# Reading a minibinder's interface with ThiS

The target is ThiS from Thermaceae, a small sulfur carrier protein of thiamine biosynthesis. The site covers strands bearing the hydrophobic residues L33, A38, F39, L40 and V58, and extends to L60 and the C-terminal tail. It also includes charged residues: K28, E36, E37, E43 and E56.

All structures and binding outcomes here are computed rather than measured.

Target sequence: MVWLNGEPRPLEGKTLKEVLEEMGVELKGVAVLLNEEAFLGLEVPDRPLRDGDVVEVVALMQGG

Starting design, an 86-residue helical minibinder: SEEMERRRMKRIMKKLGENQARQHAADAQAAGIDDAEEIVRRAETVLEALVSFFREDFGVPDEFIEEVVKGSAKGMDEYVEEAARQ

Modelled complex:
Amino acid sequence: MVWLNGEPRPLEGKTLKEVLEEMGVELKGVAVLLNEEAFLGLEVPDRPLRDGDVVEVVALMQGG
Amino acid sequence: SEEMERRRMKRIMKKLGENQARQHAADAQAAGIDDAEEIVRRAETVLEALVSFFREDFGVPDEFIEEVVKGSAKGMDEYVEEAARQ
Repeated sequence: MVWLNGEPRPLEGKTLKEVLEEMGVELKGVAVLLNEEAFLGLEVPDRPLRDGDVVEVVALMQGG
Repeated sequence: SEEMERRRMKRIMKKLGENQARQHAADAQAAGIDDAEEIVRRAETVLEALVSFFREDFGVPDEFIEEVVKGSAKGMDEYVEEAARQ
């Protein structure tokens, strides 16, 4: 299982870009933590996710 | 919706600043720039653009922008220390 924002999900083999697209978020509008490294959504690594990966996604949009 | 999420955002933003600064230095070195003062000056310009992007395009509150700035400063300091050892 991959941990996505604290919830276990069967995401092994998918890339972060694929996961972000499935979530319906714009890549340029998010920051992503993969384990201990943070990236802009457009700059996430391409490697497929593996069992035990921890992913946190935060939206940069704060306006109302 | 609580203090835990705010702390998470701050942590992520700080790590983002660290990663951006280190990536900038690596890219500059790969492009053949080996003057540490020039790399730091360019990194400061890049940081200013990133801050403007977060504030103007997404309305990121200043408390999170401050974390990006702290992270970037840490990454640049680590670069300077590594360069001095070579």

## The hydrophobic contacts of helices 1 and 2

The first candidate makes the substitution I12R in helix 1, where the isoleucine rests against target L33 and V58. It is expected to be a far weaker binder than the start, which remains the current lead. No reliable bound arrangement emerges, probably because a long, charged side chain suits this nonpolar patch poorly.

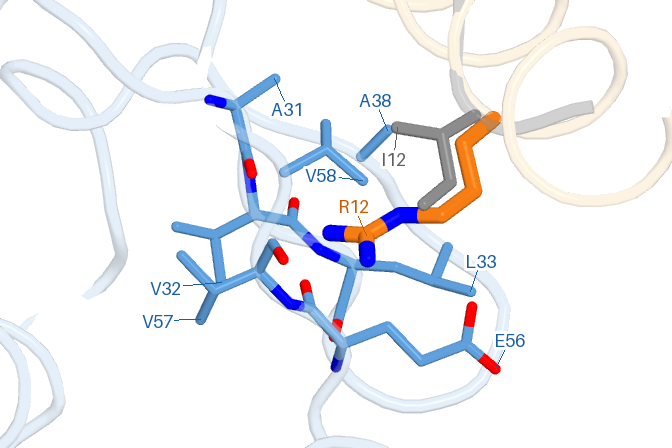
I12R, overlaid on the starting pose near target L33 and V58, with the old side chain gray, the new one orange and target residues blue. These views use one predicted model apiece and draw its polar contacts as dashes; a bond that most other predictions lack is treated as absent in the text.

In helix 2, F54L replaces a ring that touches target L40 and L60. The prediction is a stronger binder, and this becomes the current lead. The leucine keeps only the L60 contact, while binder R8 gains contact with target N5 and V58, and binder I12 with target E56. A smaller side chain may let helix 1 settle closer.

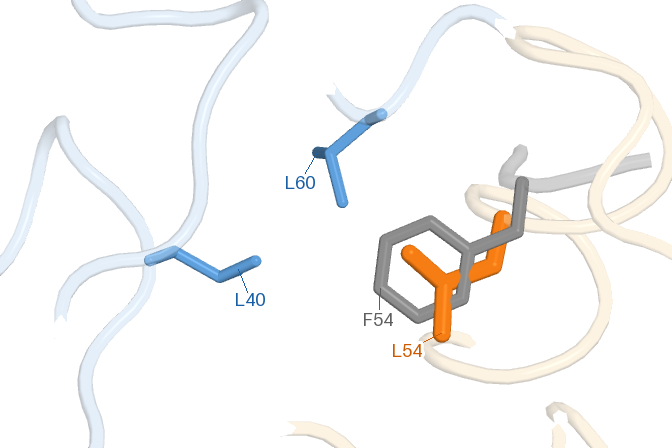
F54L beside target L40 and L60.

Binder L16 lies across target A38, F39 and L40, and the next candidate carries L16R. Much weaker binding is expected, and the substitution is dropped. The binder cannot be placed with confidence; the likely cost is burying a charge on a hydrophobic stretch of strand.

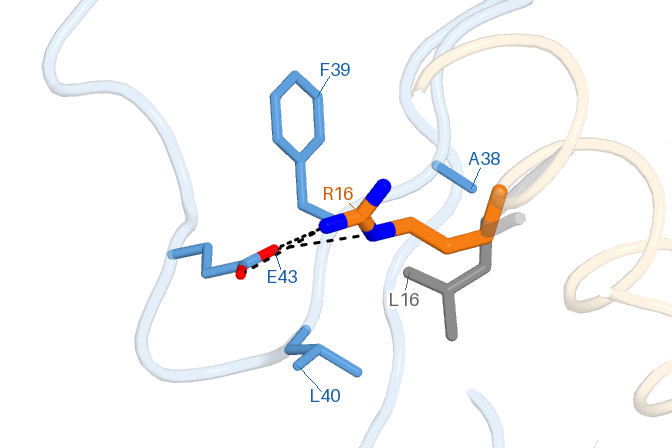
L16R with target A38, F39, L40 and E43.

## The polar contacts of helix 1

R8L swaps out an arginine that forms a salt bridge with target E56 and also touches N5 and V58. This candidate is expected to be a weaker binder than the current lead. Leucine finds no lasting contact, and binder R11 loses its own bridge to E56, suggesting that R8 helps hold this end of the helix in place.

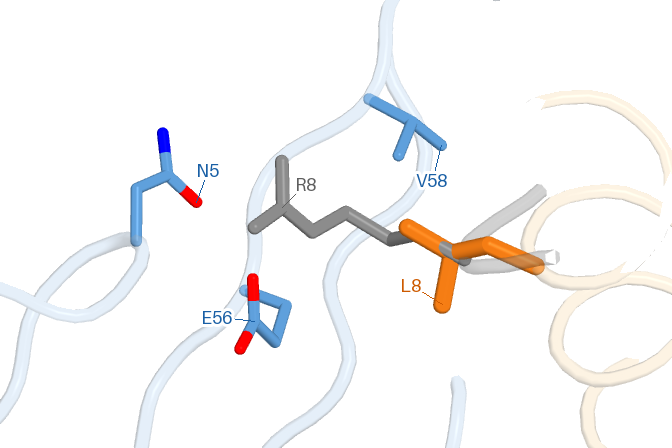
R8L near target N5, E56 and V58.

Next comes N19T, at an asparagine that hydrogen bonds to the backbone of target A38. A far stronger binder is predicted, so the current lead now carries F54L and N19T. Threonine keeps that bond and also nestles against target E37, A38 and F39, plausibly because it offers both a hydroxyl and a methyl group. Meanwhile, binder R8 trades its packing against target N5 and V58 for hydrogen bonds to N5 and the V57 backbone.

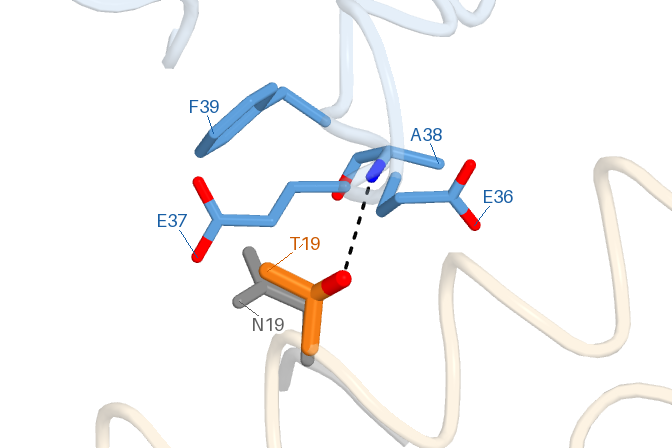
N19T alongside target E36, E37, A38 and F39.

One turn along, Q23R changes a glutamine with no persistent target contact. Expected binding is about the same, and Q23 stays. The arginine pairs with target E37 and touches F39, but an exposed salt bridge may barely repay the cost of shedding water and ordering a flexible side chain.

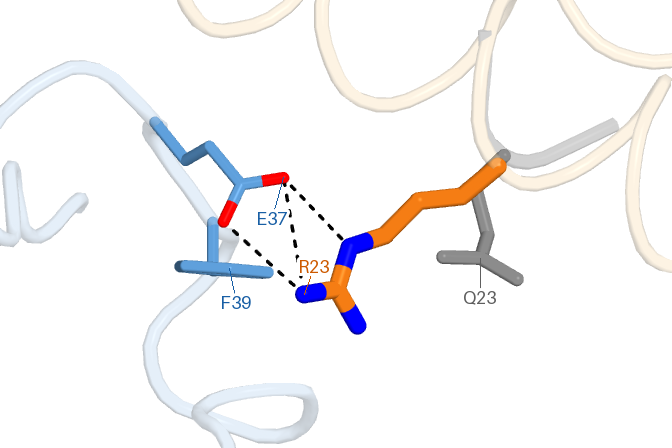
Q23R with target E37 and F39.

## Helix 2 against target K28, L40 and L60

In the current lead, binder L54 touches target L60. With L54W, the candidate is expected to be a much weaker binder and is set aside. Tryptophan contacts target L40 instead, while binder L50 and F53 lose L40 and binder F58 loses target G29. Although binder M13 gains target L60, the bulky ring appears to displace its neighbors.

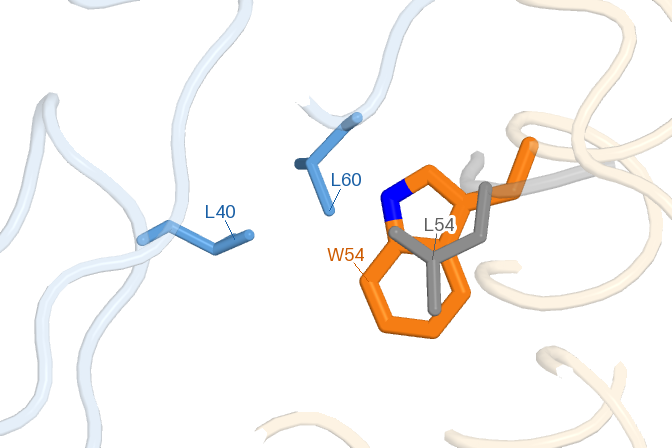
L54W beside target L40 and L60.

L54M replaces the same leucine, against target L60, with a flexible, unbranched chain. It is predicted to be a comparable binder, so leucine is kept. Methionine only grazes L60, while binder V60 picks up contact there. Taken together, the variants suggest that position 54 suits a medium-sized nonpolar chain better than an aromatic ring.

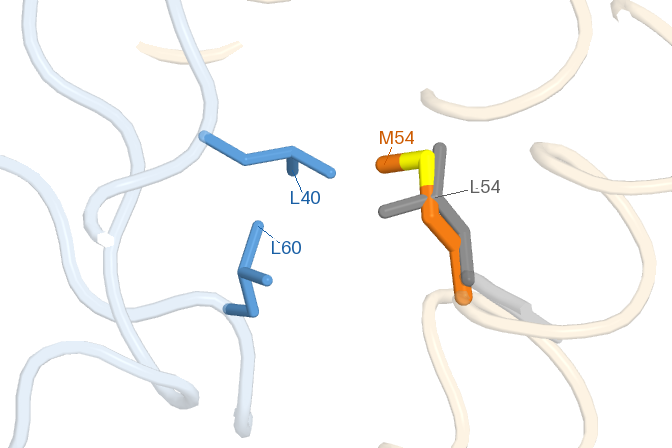
L54M with target L40 and L60.

F58Q puts an amide in place of a ring lying against target K28, G29 and L60, at a residue whose backbone hydrogen bonds to that of target Q62. This candidate is expected to be a stronger binder, and F58Q joins the current lead. Glutamine keeps L60, gives up G29 and Q62, and hydrogen bonds to the K28 backbone. Binder M13 and V60 gain contact with target L60, and binder F53 with target K28, so the benefit may come from both the new bond and closer packing nearby.

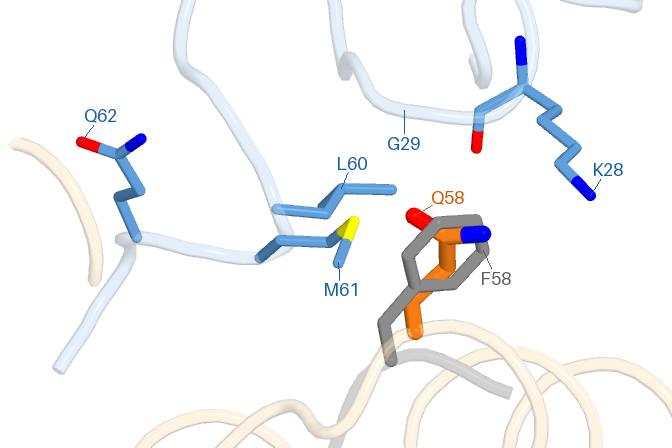
F58Q among target K28, G29, L60, M61 and Q62.

Binder F53 now leans on target K28 and L40, and F53R makes it charged. Predicted binding hardly moves, leaving the current lead as it is. Arginine forms a salt bridge with target E43 in place of that packing, apparently an even trade.

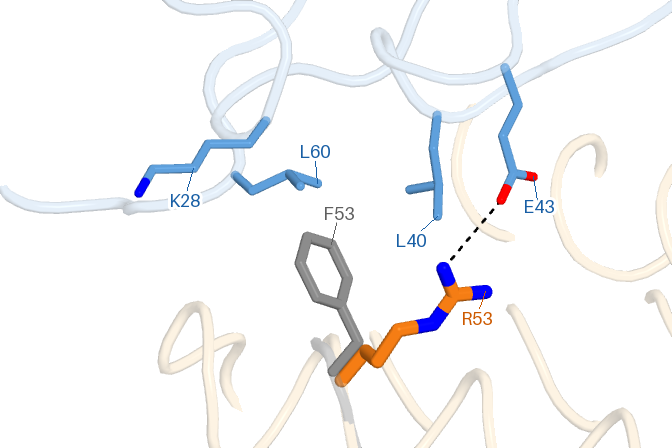
F53R near target K28, L40, E43 and L60.

## The edges of the interface

D57N removes the charge from a helix 2 aspartate that just brushes target K28. Neither a stronger nor a weaker binder is expected, and D57 remains. Asparagine makes the same marginal contact, which suggests that the charge contributes little.

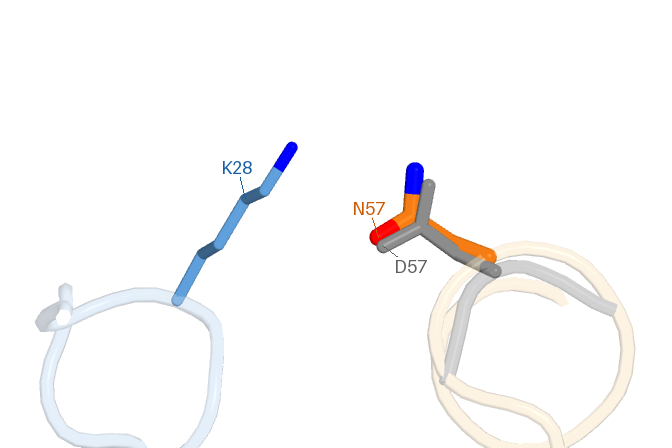
D57N next to target K28.

In helix 3, Y79F takes the hydroxyl off a tyrosine that has no consistent contact with ThiS. The candidate is expected to bind about as well and is not carried forward. Phenylalanine likewise stays out of the interface, the probable reason for the indifference.

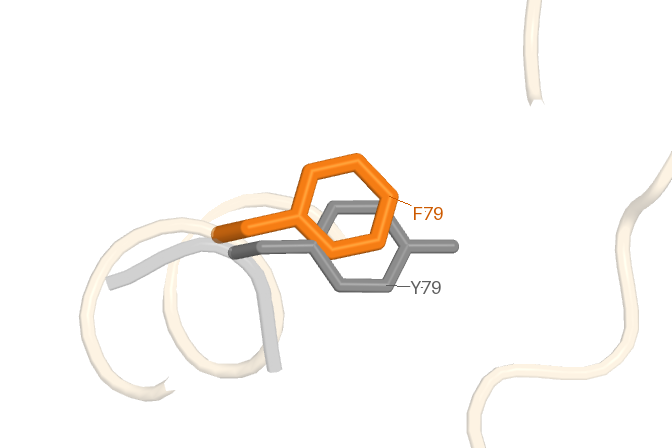
Y79F, with no target residue close enough to draw.

## Helix 1 along the strand around target A38

T19V exchanges a hydroxyl for a methyl where threonine touches target E37, A38 and F39 and bonds to the A38 backbone. The result is expected to be a far weaker binder, so T19 stays. Valine retains only E37. Binder I12 also loses target L33, binder K15 swaps its salt bridge with target E36 for packing against E36 and A38, and binder Q20 gains a hydrogen bond to target E43. Since valine has nearly the same shape, the missing hydroxyl is the likely cause. Asparagine offers the bond without the packing, so this position seems to reward having both.

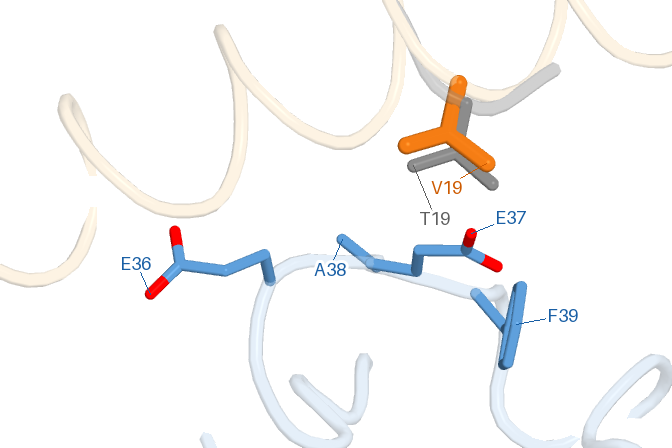
T19V alongside target E36, E37, A38 and F39.

L16F enlarges the leucine that covers target A38, F39 and L40. Predicted binding falls far below that of the current lead. The ring reaches the same residues and binder I12 gains target E56, but binder L50 and F53 lose target L40, and F53 also loses target K28. The extra bulk may push helix 2 away.

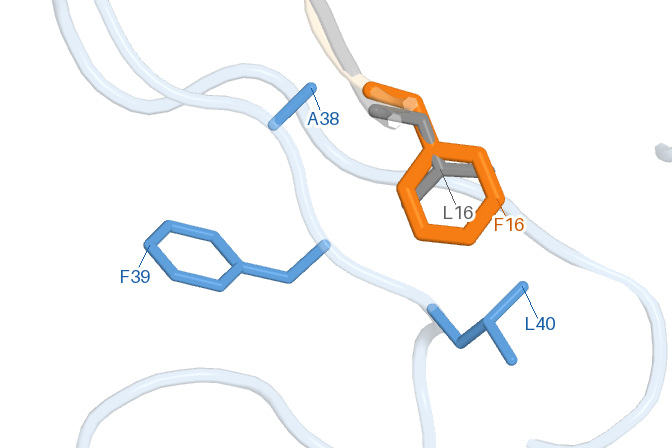
L16F against target A38, F39 and L40.

L16Y puts a hydroxyl-bearing ring in place of that same leucine on target A38, F39 and L40. Again a much weaker binder is expected, and L16 is retained. Tyrosine preserves the local contacts, and binder R8 gains target V58, yet the same helix 2 contacts disappear. Together with the arginine and phenylalanine results, this suggests that position 16 needs to be both nonpolar and modest in size.

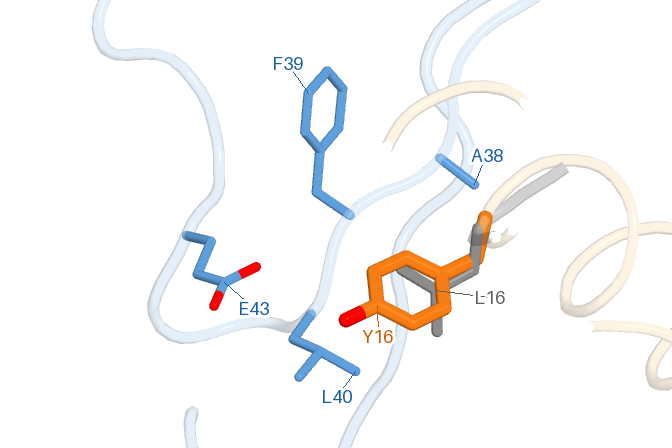
L16Y with target A38, F39, L40 and E43.

## The loop after helix 2

V60T introduces a hydroxyl where binder V60 rests on target L60. The candidate is expected to be a similar binder, and the current lead stands. Threonine replaces the packing with a hydrogen bond to the L60 backbone, and the two interactions seem to be worth about the same.

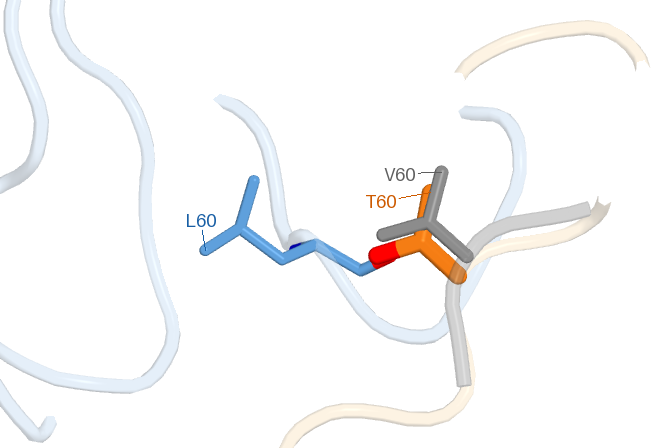
V60T beside target L60.

## The interface as a whole

The best design overall combines N19T, F54L and F58Q, and is expected to be a far stronger binder than the start, with a confidently predicted interface.

Final sequence: SEEMERRRMKRIMKKLGETQARQHAADAQAAGIDDAEEIVRRAETVLEALVSFLREDQGVPDEFIEEVVKGSAKGMDEYVEEAARQ

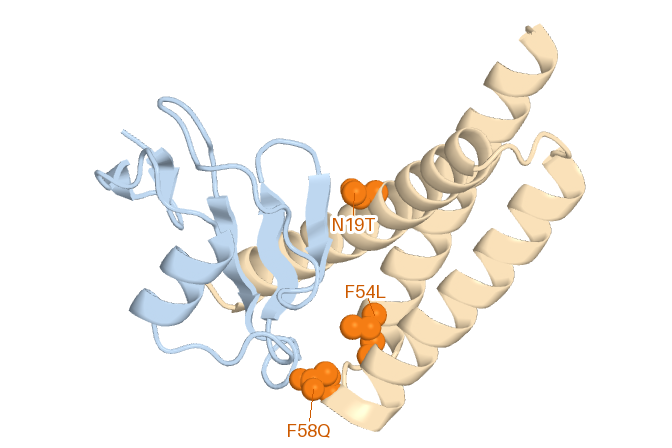
The final complex, with the target pale blue, the binder pale orange and the side chains that differ from the start as orange spheres.

The predictions favor a binder whose helix 1 lays aliphatic side chains on the ThiS strands: I12 on target L33 and V58, and L16 on target A38, F39 and L40. Position 19 does best with threonine, which packs while bonding to the target A38 backbone. Basic residues flank this core, with binder R8 and R11 pairing with target E56 and binder K15 with target E36.

On helix 2, the predictions favor leucine or methionine at 54 near target L60, and glutamine at 58 to reach the target K28 backbone. They argue against arginine at 12 or 16, against leucine at 8 or valine at 19, where polar bonds are lost, and against aromatic rings at 16 or 54, which appear to crowd the interface. New salt bridges from positions 23 and 53, and conservative substitutions at 57, 60 and 79, are tolerated but bring no predicted gain.